Mutating a minibinder against the curli assembly protein CsgC

The starting design was a 65-residue minibinder that lay against CsgC from Hyphomicrobiales, pairing two of its strands with strands of the target. These structures and outcomes all came from prediction, and none was tested in the laboratory.

Target sequence: MRHAAALLVGLAAACGAGDAVAQDGGAVATPSIAIVPTEAGVQITASAVGLGVAEIEGSVEIDRTGGSGTVTTRQNRTLKLSAGQSQDIARTALSLAKGDRISIRVVLRQGGRVVGKAEVSSGEP

Starting design: QPYKYPWKPLKVKFEVGGKVVEVEAYLPDPKRFPKNSELPIEYDPETDEVVVRYGDGYIERYPLN

Computed backbone of the complex, before any changes:
Amino acid sequence: MRHAAALLVGLAAACGAGDAVAQDGGAVATPSIAIVPTEAGVQITASAVGLGVAEIEGSVEIDRTGGSGTVTTRQNRTLKLSAGQSQDIARTALSLAKGDRISIRVVLRQGGRVVGKAEVSSGEP
Amino acid sequence: QPYKYPWKPLKVKFEVGGKVVEVEAYLPDPKRFPKNSELPIEYDPETDEVVVRYGDGYIERYPLN
């Protein structure tokens, strides 16, 4: 007999509107990286795009290495996103010379849990 | 002598929803990455792909796995 079926339905309903079930592996927001080559080097815009309504902490780390010297930047921003909305985490301009390398890493977190990552780097060591 | 960006080829790695793609974005023609043009690298949730839009309108798509 399905004596537990009604109770199980009740237990499923106990996760009411206030209980935001953390969906592991579910996409909540995605990173976006836009690169603009400029006269002096590069402009990098790191953004998050919402897949629904979410509060996201975006972290961006950018490294430039090579003959121009080493630059490391780190920026964090808390974003409130809606579906399809893009917001910038960081916008960075760097000078680049021939032979320099660059690495861009974006991490999106929701409640400390990583929900998206992107990395773009020059293909050469 | 052609100007070469320090990220050619570009290595791109995206992780979304537990799925990962890692590719090299190949720039075979400098016209595809001209100065002052934007190169957006984005995830398309409708197709589950990473999309690279070049400044000349060429588009590359890489499915996540």
């Amino acid at each position: 007999m399905r004596h537990a079926a009604a109770l199980l339905v009740g237990l499923a309903a106990a996760c009411g509107a206030g209980d935001a079930v953390a969906q592991d592996g579910g996409a909540v927001a995605t990173p976006s990286i836009a690169i603009v080559p400029t006269e002096a080097g590069v402009q990098i815009t790191a953004s998050a795009v919402g897949l629904g309504v979410a509060e996201i902490e975006g972290s961006v780390e950018i490294d430039r290495t090579g003959g121009s010297g080493t630059v490391t930047t780190r920026q964090n921003r808390t974003l409130k996103l809606s579906a399809g909305q893009s917001q910038d985490i960081a916008r960075t301009a760097l000078s680049l010379a021939k032979g320099d390398r660059i690495s861009i890493r974006v991490v999106l977190r929701q409640g400390g849990r990583v929900v998206g990552k992107a990395e773009v780097s020059s293909g050469e060591p | 002598q052609p100007y070469k960006y320090p990220w050619k080829p570009l290595k791109v790695k995206f992780e979304v929803g537990g799925k990962v793609v890692e590719v090299e974005a190949y720039l075979p023609d400098p016209k595809r990455f001209p100065k002052n043009s934007e190169l957006p690298i984005e995830y398309d949730p409708e197709t589950d792909e990473v999309v690279v839009r070049y400044g000349d309108g060429y588009i590359e798509r890489y499915p996540l796995n």

The binder's first strand made backbone hydrogen bonds with target Lys117, Glu119 and Ser121, and its third strand did the same with target Ile33 and Ile35. Binder Trp7 lay against a hydrophobic patch that included target Ile35, Leu96 and Ile102, while the loop before the third strand passed over target Pro37.

We began in that loop with Ser37→Pro. The binder's serine had only grazed target Ile35, Val36 and Pro37. Predicted affinity rose, and this mutant became the best design so far. The new proline rested on the target's own Pro37, as did binder Leu27 and Pro30, and Leu27 also reached target Ile35. Some contacts went, including the backbone hydrogen bond from binder Asn36 to target Pro37. Proline probably helped by stiffening the loop and offering a nonpolar ring to a nonpolar surface.

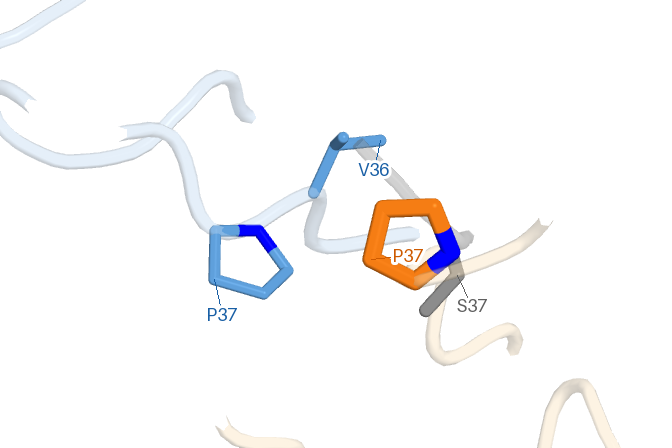
Ser37→Pro near target Val36 and Pro37, with the old side chain in gray, the new one in orange and target residues in blue. In every panel, a dashed line is a polar contact in that particular model; some don't hold up in repeat predictions, and the text doesn't count them.

Onto that design went Phe14→Ala and Leu39→Lys. Binder Phe14 had packed against target Pro31 and Ala118, and Leu39 had made a backbone hydrogen bond with target Ile35. The pair was predicted to destabilize the complex severely. The mutant could not be placed on the target with confidence, so there were no new contacts to read. Removing an aromatic ring and putting a charge near a hydrophobic patch were both plausible causes.

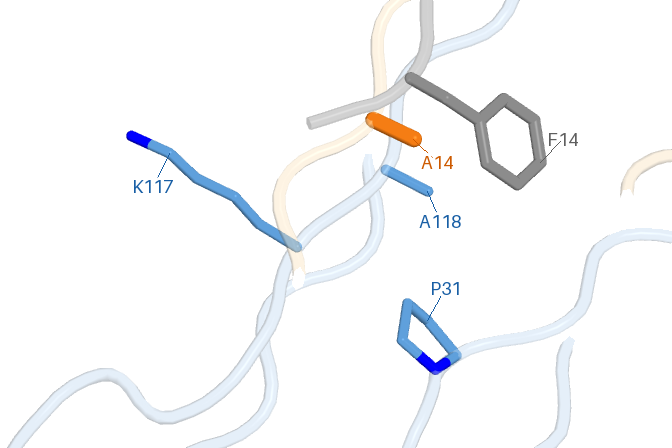
Phe14→Ala beside target Pro31, Lys117 and Ala118.

Lys11→Asp reversed the charge of a first-strand residue whose backbone bonded to target Ser121. Predicted binding was essentially unchanged, and the mutation was not kept. Aspartate made the same bond, and a salt bridge appeared between binder Glu15 and target Lys117. Position 11 seemed to contribute through its backbone, which would explain why its charge mattered little.

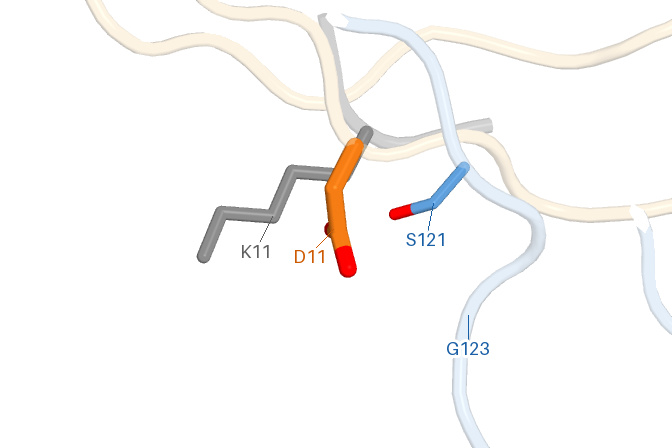
Lys11→Asp with target Ser121 and Gly123.

Tyr43→Gln replaced a third-strand aromatic residue that lay against target Thr30. It was computed to be strongly unfavorable. Glutamine still touched Thr30, and binder Glu42 gained contacts with target Ser32, but binder Val16 lost Thr30 and Trp7 lost target Pro37. A smaller, polar side chain probably made a poorer cover for this part of the target, even though it stayed in contact.

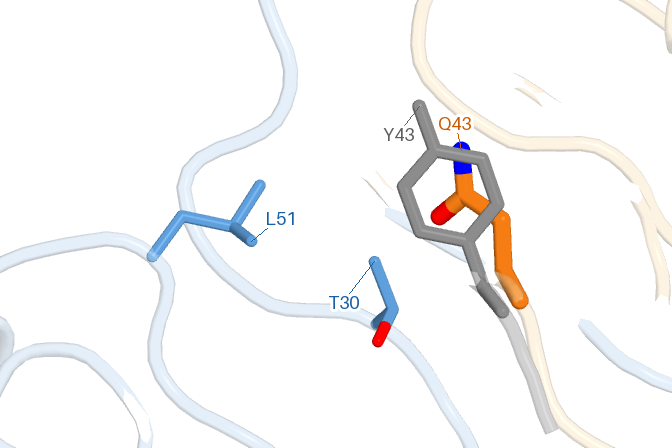
Tyr43→Gln with target Thr30 and Leu51.

The next mutant combined Lys13→Met and Gly17→Ala. Binder Lys13 had paired by its backbone with target Glu119, and Gly17 had only brushed target Ala27 and Val115. Predicted affinity held about level, so neither mutation was retained. Methionine kept the backbone bond and leaned on Glu119, alanine touched target Gly26, and the Glu15 salt bridge to target Lys117 appeared again. These contacts may have been too exposed to add much.

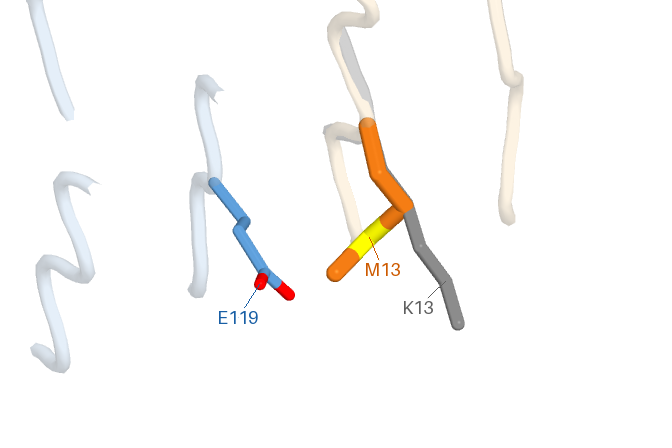
Lys13→Met beside target Glu119.

Then came Pro40→Val with Arg53→Lys. Binder Pro40, in the third strand, had made only glancing contact with target Ile33 and Ala34, and Arg53, in the fourth, had no lasting contact with the target. Together they were expected to enhance affinity, and this became the best design so far, with Pro37 still in place. Valine packed against target Ala34, while Lys53 remained out of contact. Binder Glu42 settled on target Ser32, Trp7 traded target Pro37 for Leu96, and Glu38 left Ala34. Valine suits a strand and has the backbone NH that proline lacks, so it was the likelier contributor, but neither mutation was tried alone.

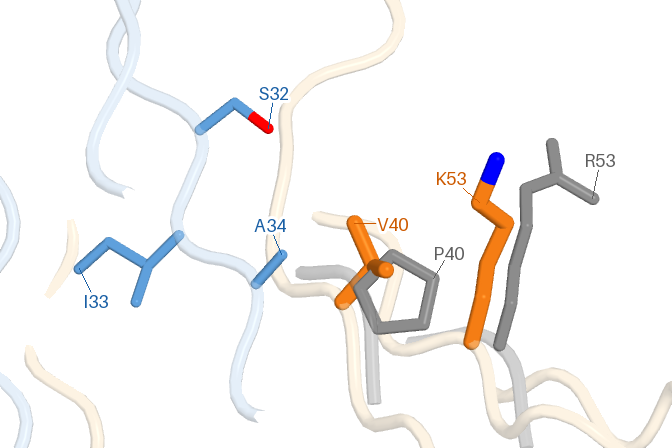
The Pro40→Val and Arg53→Lys mutant, with target Ser32, Ile33 and Ala34.

Lys19→Arg and Arg32→Lys exchanged basic side chains at two binder positions that had no steady hold on the target. The pair was computed to be roughly neutral and was set aside. Neither new residue engaged the target, as one might expect for such conservative swaps. Elsewhere, binder Gly17 gained a backbone bond to target Val115, Glu42 a hydrogen bond to Ser32, and Tyr43 a contact with Leu51, all without evident benefit.

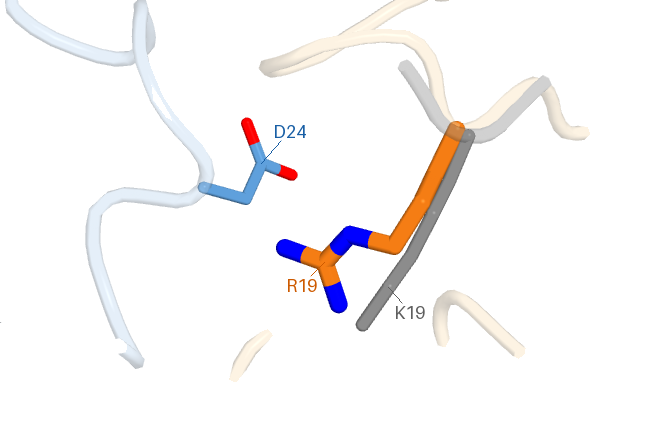
Lys19→Arg with target Asp24.

Lys19→Arg was also paired with Gln1→Leu, at the binder's amino terminus, where the glutamine had likewise stayed clear of the target. Predicted binding did not shift appreciably. Both new side chains remained out of contact, though the same Gly17 and Glu42 bonds appeared and Trp7 regained target Pro37. The leucine presumably had no target surface within reach to bury itself against.

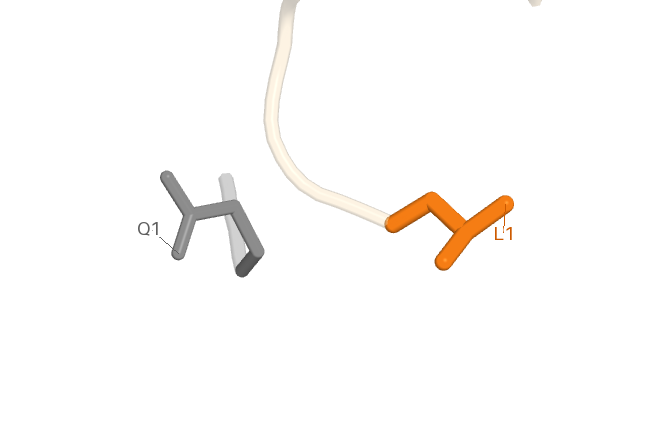
Gln1→Leu, with the old binder laid onto the new pose and no target residue close enough to be drawn.

Pro9→Glu and Pro45→Glu replaced two binder prolines, the first bonded through its backbone to target Gly123 and the second resting on target Leu51. This mutant was expected to leave affinity about where it was, and both prolines stayed. Each glutamate preserved its predecessor's contact, and binder Lys8 gained a hydrogen bond to the backbone of target Lys98. Apparently neither site depended on a proline ring.

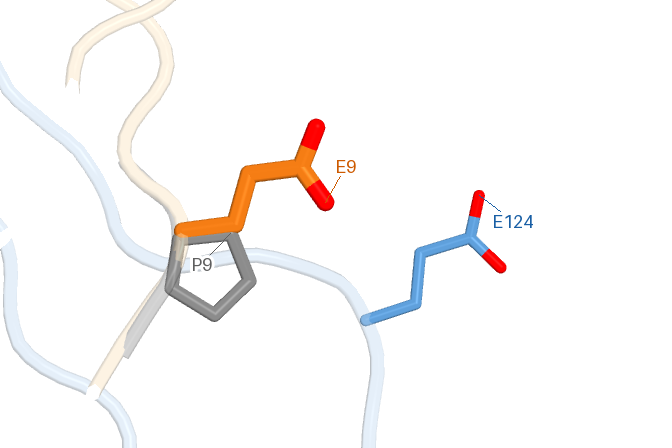
Pro9→Glu with target Glu124.

Glu38→Leu changed a binder loop residue that had packed against target Val36. Predicted affinity neither rose nor fell to any real degree. The leucine merely skimmed target Ala34, Ile35 and Val36, while binder Tyr43 picked up target Leu51. A hydrophobic side chain helps when it becomes buried, and this one seemed not to find a snug place.

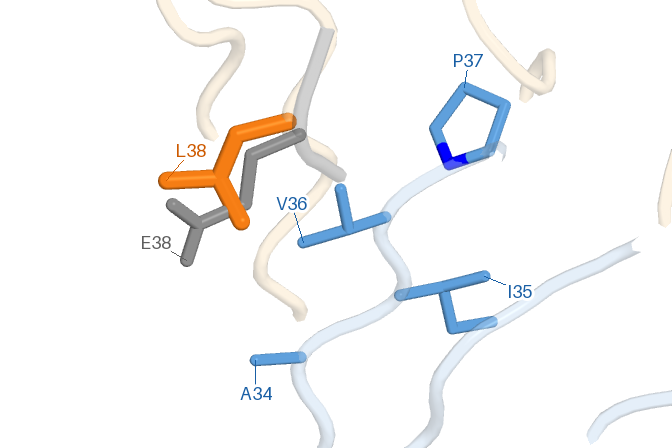
Glu38→Leu along target Ala34, Ile35, Val36 and Pro37.

Lys11→Arg returned to the binder residue that paired with target Ser121. Predicted binding was again unchanged. Arginine made the same backbone bond, and no other contact moved. With lysine, aspartate and arginine all faring alike, the side chain here appeared to be largely a bystander.

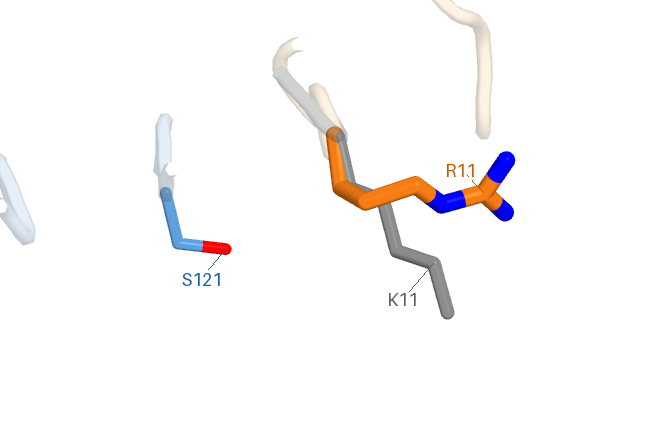
Lys11→Arg beside target Ser121.

Phe14→Gln and Val40→Met altered the binder residues that packed on target Pro31 and Ala118 and on target Ala34, respectively. The combination was expected to reduce affinity. Glutamine kept Ala118 and hydrogen-bonded to the backbone of Pro31, but no longer packed on it, and methionine only grazed target Ser32, Ile33 and Ala34. Binder Ile41 gained a hydrogen bond to Ser32, but Glu42 lost its packing there, and Leu10 and Val12 lost target Ser122 and Val120, respectively. The new polar bonds probably could not repay the lost packing, although the two mutations could not be separated.

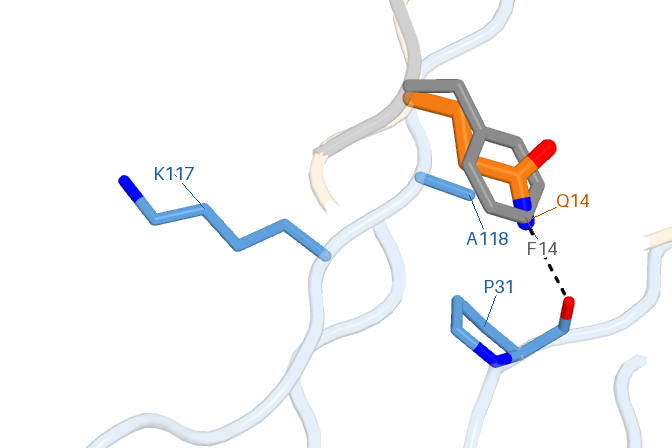
Phe14→Gln with target Pro31, Lys117 and Ala118.

Phe14→Arg came with Pro37→Asn, changing both the ring over target Pro31 and Ala118 and the proline on target Pro37. Predicted affinity fell sharply. Arginine retained both contacts and added hydrogen bonds to target Thr30 and the Pro31 backbone, and asparagine still touched target Pro37. Among other shifts, binder Val16 lost Thr30 and Glu42 lost Ser32. The contacts alone did not explain so large a fall. Placing a charge in a nonpolar site and giving up the loop's rigid proline may both have been costly.

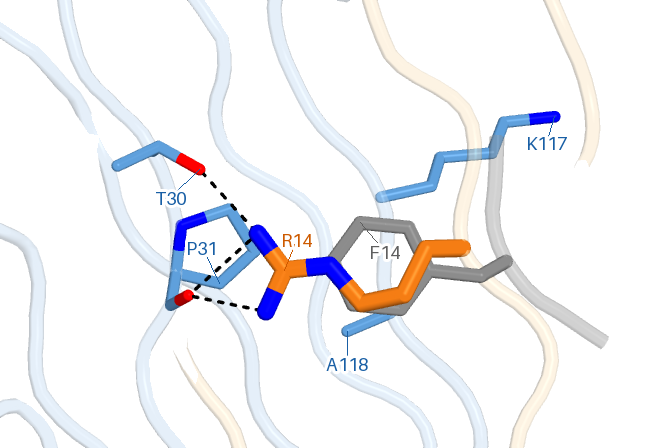
Phe14→Arg with target Thr30, Pro31, Lys117 and Ala118.

In Leu10→Met with Val40→Gly, the old binder leucine had lain against target Val120 and Ser122, and the valine against target Ala34. The complex was predicted to be about as stable as before, and the mutant was not adopted. Methionine kept both contacts and added target Ser121, whereas glycine hardly met the target. Binder Ile41 gained a hydrogen bond to target Ser32 as Glu42 lost its packing there. Unless methionine masked a loss, the valine side chain was dispensable, suggesting that any earlier benefit at position 40 came more from removing proline.

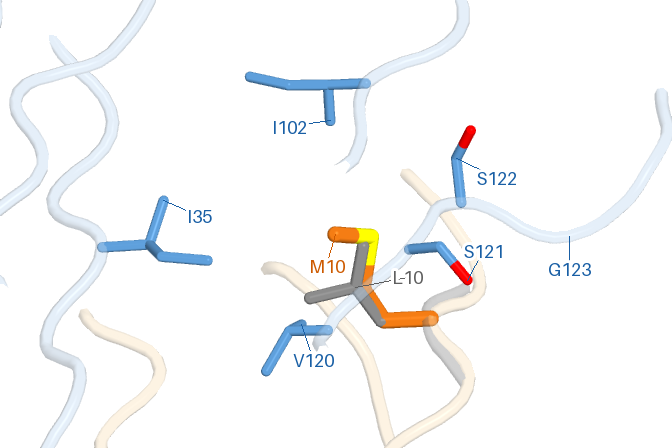
Leu10→Met among target Ile35, Ile102, Val120, Ser121, Ser122 and Gly123.

Leu39→Met changed the third-strand residue whose backbone paired with target Ile35. It was computed to make little difference, and leucine stayed. Methionine held the backbone bond and also packed against Ile35. One flexible hydrophobic side chain seemed to serve about as well as the other.

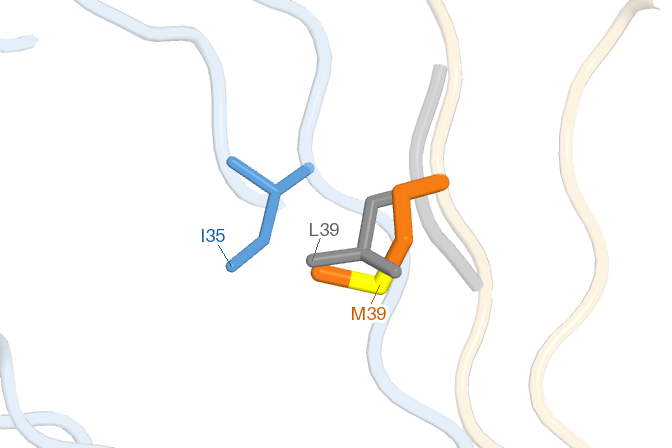
Leu39→Met beside target Ile35.

Glu15→Met and Tyr43→Leu replaced the binder's backbone partner for target Lys117 and the tyrosine on target Thr30. Predicted binding was about the same, so these were not carried forward. Methionine kept the bond and packed along Lys117, and leucine still covered Thr30. Binder Pro9 lost its bond to target Gly123, while Leu27, Glu38 and Glu42 gained contacts. Set beside the glutamine mutant, this suggested that position 43 needed nonpolar bulk more than tyrosine itself, though Met15 could have offset a loss.

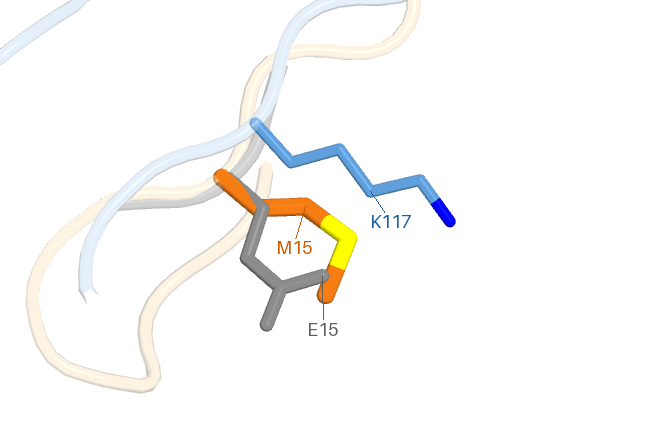
Glu15→Met beside target Lys117.

The best design overall carried Ser37→Pro, Pro40→Val and Arg53→Lys. Its predicted binding was greatly improved over the start, and its interface was modelled with confidence.

Final design: QPYKYPWKPLKVKFEVGGKVVEVEAYLPDPKRFPKNPELVIEYDPETDEVVVKYGDGYIERYPLN

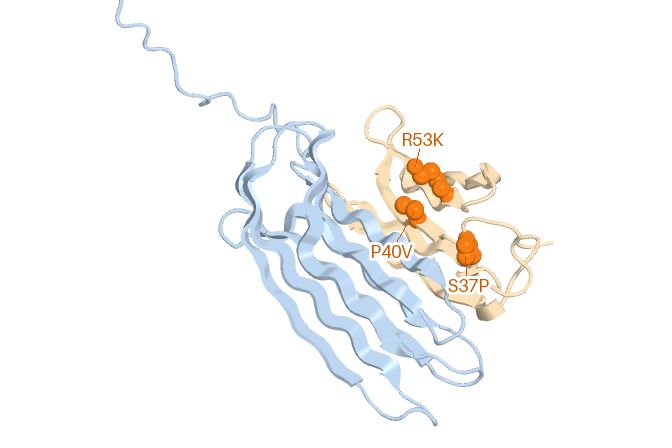
The whole final complex, with the target in pale blue, the binder in pale orange and the side chains that differ from the start as orange spheres.

For this target, the predictions favored backbone pairing on two sides: binder residues 9, 11, 13 and 15 with target Gly123, Ser121, Glu119 and Lys117, and binder residues 39 and 41 with target Ile35 and Ile33. Nonpolar packing completed the modelled interface, with binder Trp7 on target Val42 and Leu96, Leu10 and Val12 on Val120, and Leu27, Pro30 and Pro37 gathered around the target's Pro37. The preferred side chains were proline at binder position 37, phenylalanine at 14 over target Pro31 and Ala118, tyrosine or possibly leucine at 43 over Thr30, leucine or methionine at 39, and probably a residue other than proline, such as valine, at 40.

The predictions argued against glutamine at 43 and against giving up Phe14, since every mutant lacking that ring fared worse, although each also carried a second mutation. Lysine at 39 and asparagine at 37 remained suspect on similarly shared evidence. Changing the charge at 11, adding a hydrophobic side chain at 38, or altering residues that never reached the target offered no clear gain in predicted affinity by itself.